Designing a minibinder against an FrmR family transcriptional regulator

A helical surface that mixes hydrophobic and charged side chains poses a double problem. A binder has to cover the nonpolar groups closely while leaving the nearby charges either water or a suitable partner. The target here, a DNA-binding transcriptional regulator of the FrmR family, presented such a surface to an 83-residue minibinder. Every structure and outcome described below was computed rather than measured.

Target sequence: MGDLMMLNEESCCDTQEKNGNYSGELQDKLIKRMNRIEGQVKGIKNMIIKKAYCDDILHQISASQAALDSVSRVLLESHINTCVIDRLKQDDTEIVKEFLTTISKITK

Starting binder sequence: SEEEEAEAELKKAFATHTENFLLVMAKGDPSEEEAEELAKLHVELERKAKKLPHSRWAQVLVDLFKDMMEEKPKLKEALKRAQ

In the starting model, binder helix 1 placed T18, E19, L22 and A26 against a largely nonpolar target patch that included I80, V84, L88, V96, F99 and L100. Binder helix 3 ran from R56 and W57, beside target T107, to L64 and M68, beside target E77 and I80. This design was the first lead, and each mutant was made from the current lead and compared with it. All substitutions were in the binder.

1. W57M, in helix 3, was predicted to bind far better. The tryptophan had rested on target T107 alone, whereas the methionine lay against target S72, I106 and T107. The binder also shifted, and its loop residue S55 formed a hydrogen bond to the backbone of target T107, which binder V60 no longer reached. Binder L22 traded target L88 for F99, and binder A26 traded target I85 for L88. A slim, flexible side chain probably allowed a seating that the rigid indole had hindered. This mutant became the current lead.

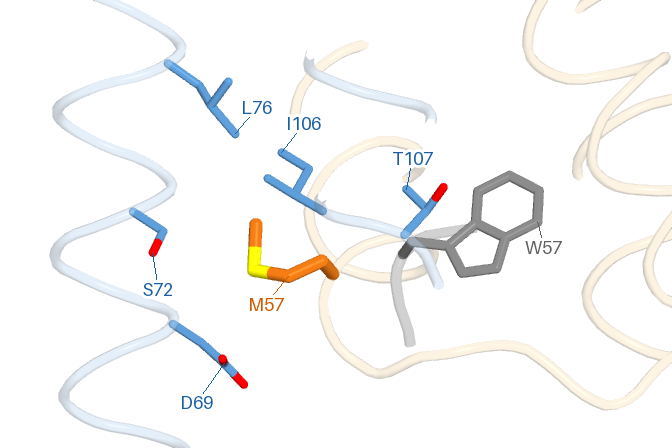
W57M near target D69, S72, L76, I106 and T107, with the old binder laid onto the new pose, the old side chain in gray, the new one in orange and target residues in blue. Here and below, any dashes link polar atoms that lie close in one sampled model; the text goes by what most predictions agree on, which may be fewer bonds.

2. F14M in helix 1, combined with G28D in a loop, ranked better. The phenylalanine had only grazed target I103, but the methionine settled against it. The glycine had made no lasting contact, while the aspartate came just within reach of target K89, an opposite charge. Closer packing or electrostatic attraction could have helped, but their shares could not be separated. Both substitutions were carried forward.

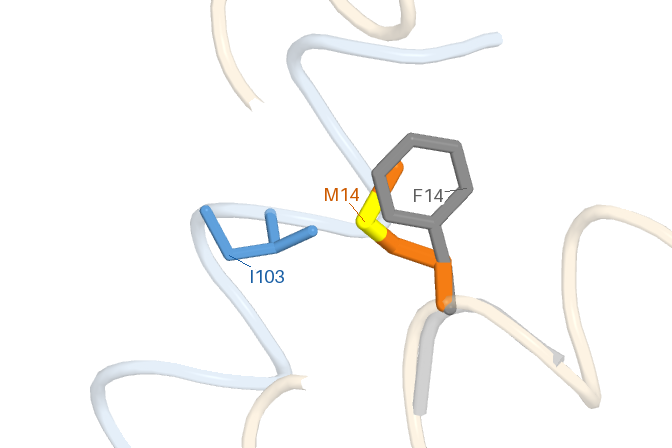
F14M beside target I103.

3. With M57W, the design came out far behind in the prediction. The restored tryptophan reached target S72, I106 and T107, as methionine had, and even hydrogen-bonded to the backbone of I106. Elsewhere, however, binder M14 lost target I103, binder L61 lost target L76, and binder S55 lost its hydrogen bond. The large ring seemed to fit at its neighbors' expense, which showed why a residue cannot be judged by its own contacts alone. Methionine was retained.

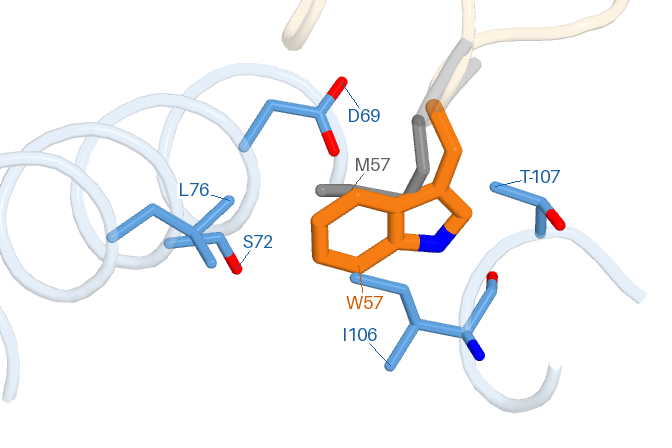
M57W with target D69, S72, L76, I106 and T107.

4. The helix 1 pair F21M and M25Y was far less likely to bind, by the model. Position 21 gave up its light contact with target I80. At position 25, where methionine had merely brushed target I85, tyrosine leaned on it and hydrogen-bonded to target N81. Meanwhile binder M14 parted from target I103, binder M57 from target S72, and binder S55 from the target backbone. Removing one ring or adding the other may have unsettled the wider interface, and neither substitution was kept.

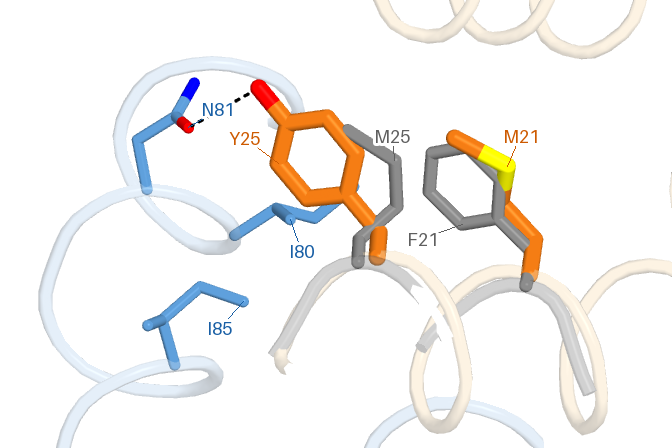
F21M and M25Y near target I80, N81 and I85.

5. M57H and V60R, both in helix 3, together ranked far worse. Histidine kept methionine's contacts with target I106 and T107 but missed S72. Valine had lain against target D69 and R73, whereas arginine engaged only D69, forming a salt bridge. The target contacts of binder M14 and S55 were again lost. A polar ring may have suited position 57 poorly, or the added positive charge may have sat uneasily near target R73. The current lead stood.

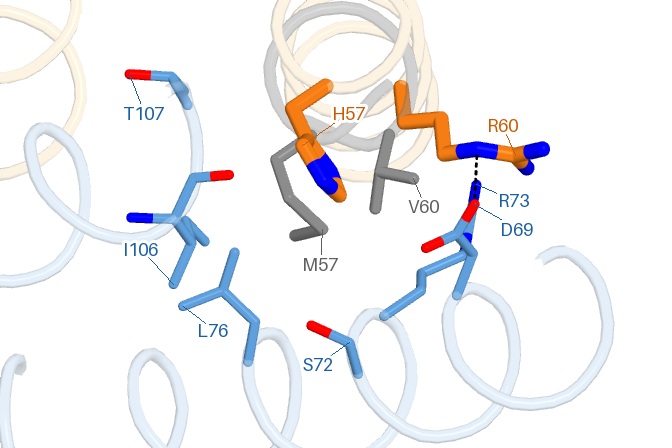
M57H and V60R among target D69, S72, R73, L76, I106 and T107.

6. Combining F21T with A26Q in helix 1 was predicted to be highly damaging. Glutamine extended alanine's contact with target L88 to include I85, but threonine lost the phenylalanine's slight touch on target I80, and binder M14 came away from target I103. Both mutants lacking F21 had now fared badly, hinting that its ring supported the interface or the binder's own fold. Each had carried a second substitution, however, so this remained an inference. The pair was dropped.

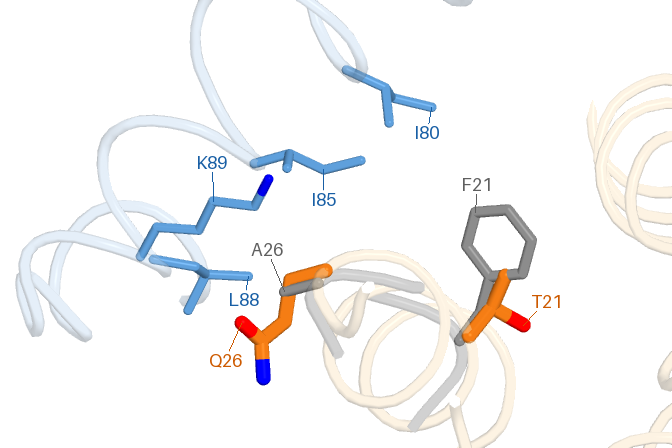
F21T and A26Q near target I80, I85, L88 and K89.

7. D67W, in helix 3, was predicted to bind worse. The aspartate had formed a salt bridge with target R73, while the tryptophan only skimmed target R73 and E77. No other contact changed, so the likely cause was the exchange of a complementary charge for a large hydrophobic ring with little to cover. The binder kept D67.

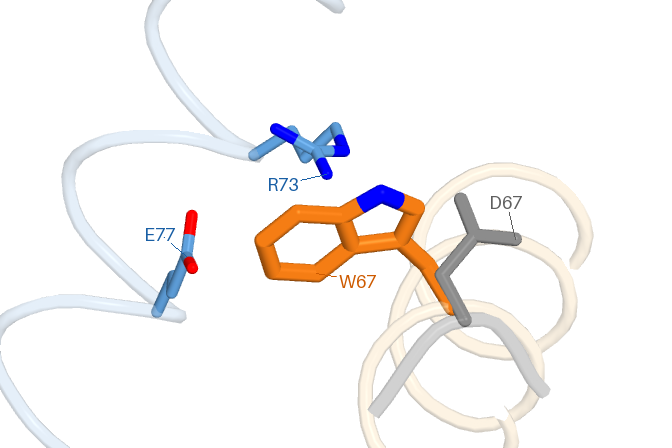
D67W beside target R73 and E77.

8. The mutant carrying K11L and M14F in helix 1 came out behind in the prediction. Position 11 stayed at the fringe, with lysine faintly touching target S104 and leucine faintly touching target T107. At position 14, phenylalanine loosened the contact that methionine had made with target I103. This agreed with mutant 2 in suggesting that a flexible chain fitted there better, although neither comparison isolated the position. The current lead was unchanged.

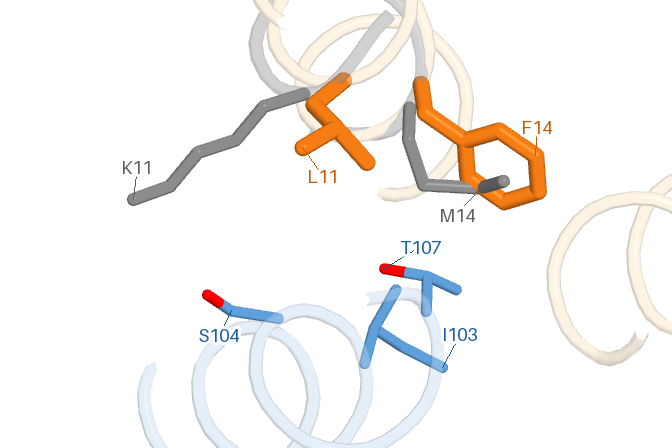
K11L and M14F with target I103, S104 and T107.

9. Q59N, in helix 3, was predicted to be tolerated, ranking about level with the current lead. Neither amide side chain made a persistent target contact, which probably explained why shortening it mattered little. The hydrogen bond from binder S55 to the backbone of target T107 disappeared as well, so its loss alone was unlikely to account for the earlier large setbacks. The substitution was not adopted.

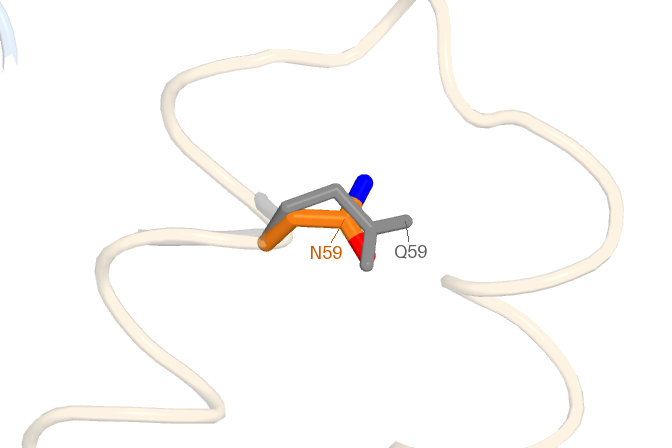
Q59N, with no target residue close enough to be drawn.

10. L61V with L64W, in helix 3, was predicted to bind far worse. At position 61, valine kept target I103 but exchanged target L76 for I106 and T107. At position 64, tryptophan retained target R73, L76 and E77 and added I80 and F99. Some contacts were gained elsewhere, but along helix 3, binder M57, V60 and M68 lost target T107, R73 and I80, respectively. The bulky ring may have displaced its neighbors, and the beta-branched valine may have suited the helix less well. Both leucines stayed.

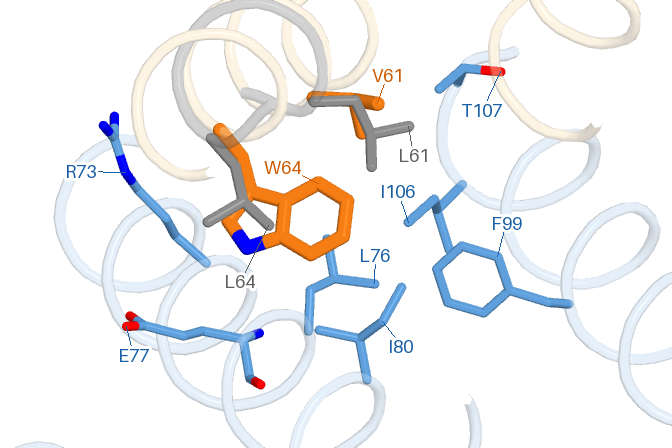
L61V and L64W among target R73, L76, E77, I80, F99, I106 and T107.

11. E19K in helix 1 and L64V in helix 3 made the design less likely to bind, by the model. The glutamate had rested on target V96, whereas lysine made only glancing contact with target V96 and L100. Valine still met target R73 and E77 but fell short of L76, the leucine's hydrophobic partner. A new salt bridge between binder D63 and target R73 evidently did not compensate. Lost nonpolar packing was a plausible cause, and the pair was set aside.

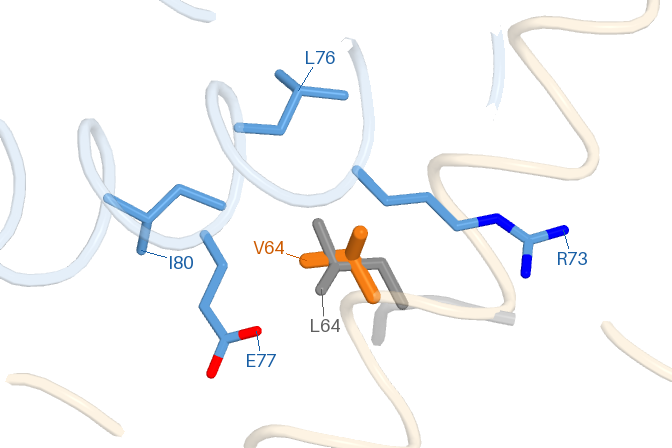
L64V near target R73, L76, E77 and I80.

12. E19L in helix 1 with A58M in helix 3 left the ranking about the same. Leucine, like lysine before it, weakened the contact with target V96 and only brushed L100. Methionine lay against target T107, which alanine had scarcely reached, while binder M14 lost target I103. Gains and losses may have cancelled, or all may have been minor. The result pointed tentatively to L64V as the costlier part of mutant 11. Neither substitution was taken forward.

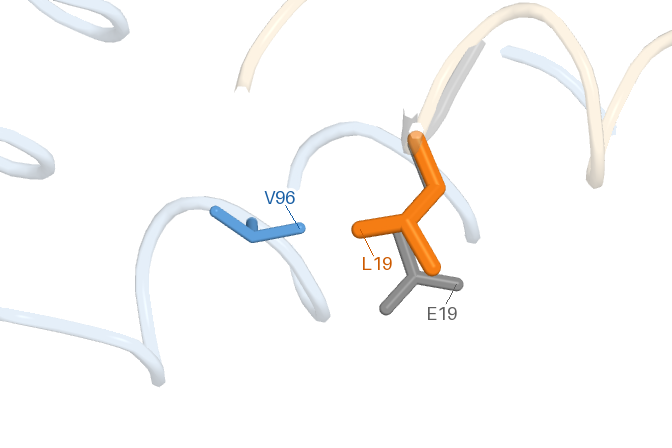
E19L beside target V96.

13. The helix 3 combination of M57W and D67S ranked far worse. Tryptophan touched only target T107, giving up methionine's hold on target S72 and I106, and serine lost the salt bridge to target R73. Binder M14 and R56 also separated from target I103 and Q65, respectively. Since M57W alone had been highly damaging in the prediction, any additional cost of D67S could not be judged. The current lead remained in place.

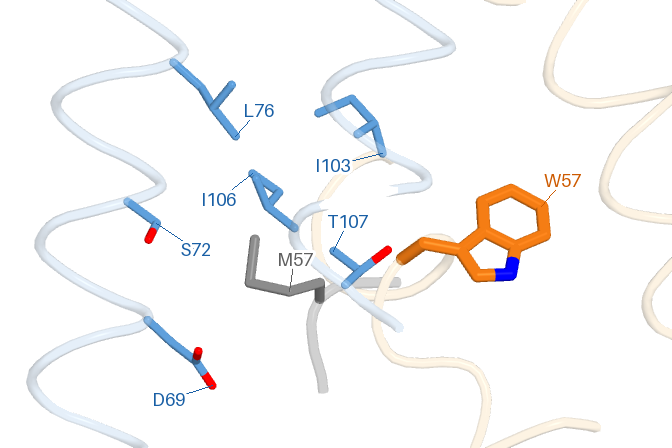
M57W among target D69, S72, L76, I103, I106 and T107.

14. L64Q and M68H, also in helix 3, put the design far behind in the prediction. Glutamine kept target E77 but lost the leucine's contacts with target R73 and L76. Histidine stayed on target I80, as methionine had, and added a hydrogen bond to target N81. Target R73 switched its salt bridge from binder D67 to binder D63, and binder V60 lost target D69. Polar side chains were probably poor cover for target L76 and I80, even with a new hydrogen bond. Both were discarded.

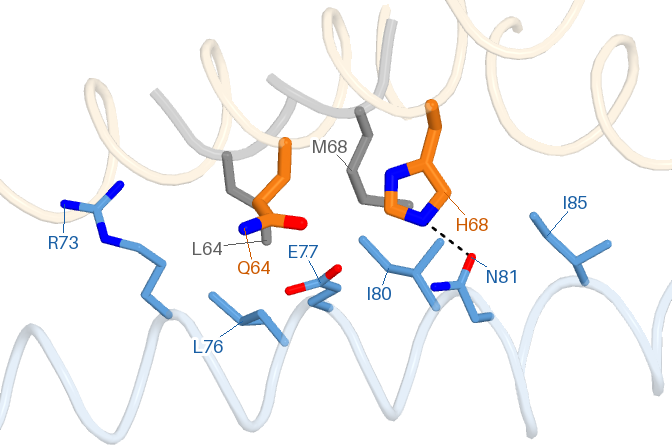
L64Q and M68H near target R73, L76, E77, I80, N81 and I85.

15. S55N, in the loop before helix 3, together with D63Q within that helix, was predicted to bind better. Asparagine hydrogen-bonded to the backbone of target T107 just as serine had, and glutamine, like aspartate, lay at the edge of contact with target R73. The contacts did not explain the gain, and neither substitution could be credited alone. Both entered the current lead.

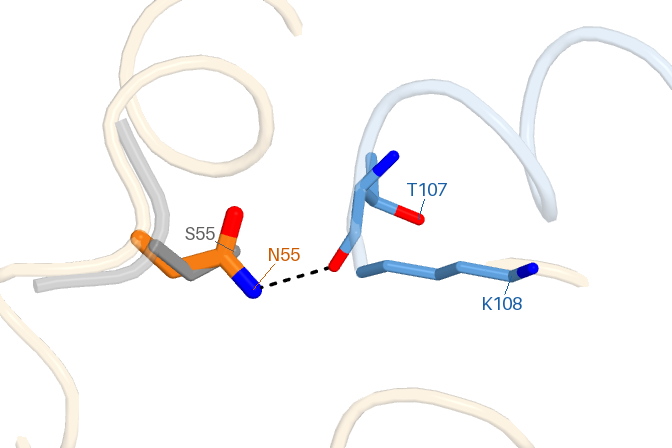
S55N beside target T107 and K108.

16. L22H, in helix 1, ranked worse. Histidine met the same target residues as leucine, namely I80, V84 and F99, so the difference probably lay in chemistry. Burying an imidazole takes water away from its nitrogens, and these nonpolar side chains offered no hydrogen bonds in return. Leucine was retained.

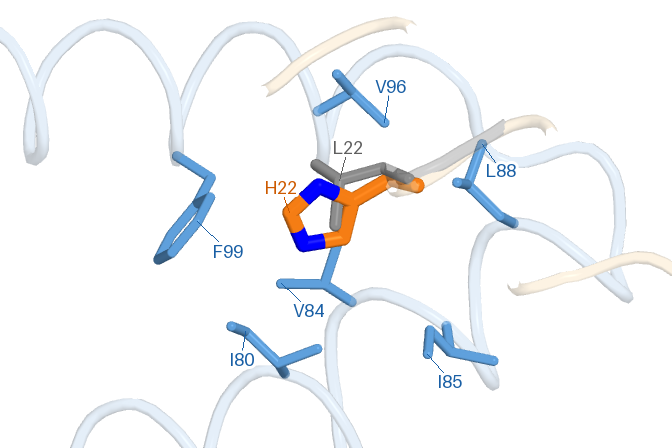
L22H among target I80, V84, I85, L88, V96 and F99.

The best design overall was mutant 15, which carried F14M, G28D, S55N, W57M and D63Q. It ranked far better than the start, and its interface was predicted with confidence.

Final binder sequence: SEEEEAEAELKKAMATHTENFLLVMAKDDPSEEEAEELAKLHVELERKAKKLPHNRMAQVLVQLFKDMMEEKPKLKEALKRAQ

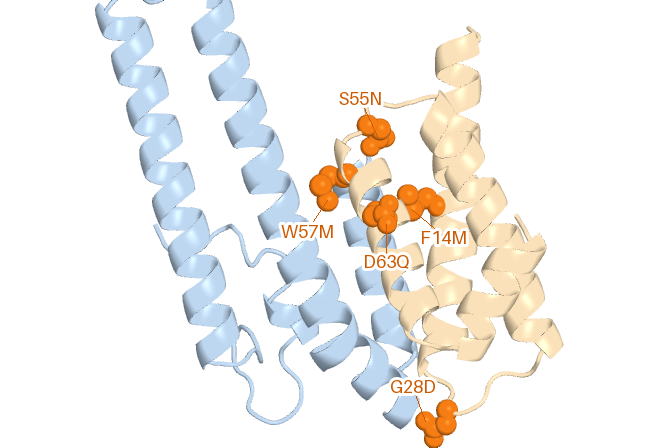
The whole final complex, with the target in pale blue, the binder in pale orange and the side chains that differ from the start as orange spheres.

Taken together, the predictions favored medium-sized nonpolar side chains along both contacting helices. The clearest preference was for methionine over tryptophan at binder position 57, against target S72, I106 and T107. Leucine was preferred to histidine at binder position 22, against target I80, V84 and F99. Paired substitutions gave less direct support to binder M14 on target I103, binder F21 and M68 on target I80, and binder L61 and L64 around target L76.

Around this core, the favored design matched charges. Binder D67 paired with target R73, the only salt bridge probed by a single substitution, while binder R56 paired with target D69 and binder D28 with target K89. A small polar residue at binder position 55 reached the backbone of target T107. The predictions disfavored mutants with tryptophan at binder positions 57, 64 or 67, with shortened side chains in place of the helix 3 interface leucines, or with polar groups against the hydrophobic patch. An added hydrogen bond or salt bridge did not rescue them when the surrounding packing was lost.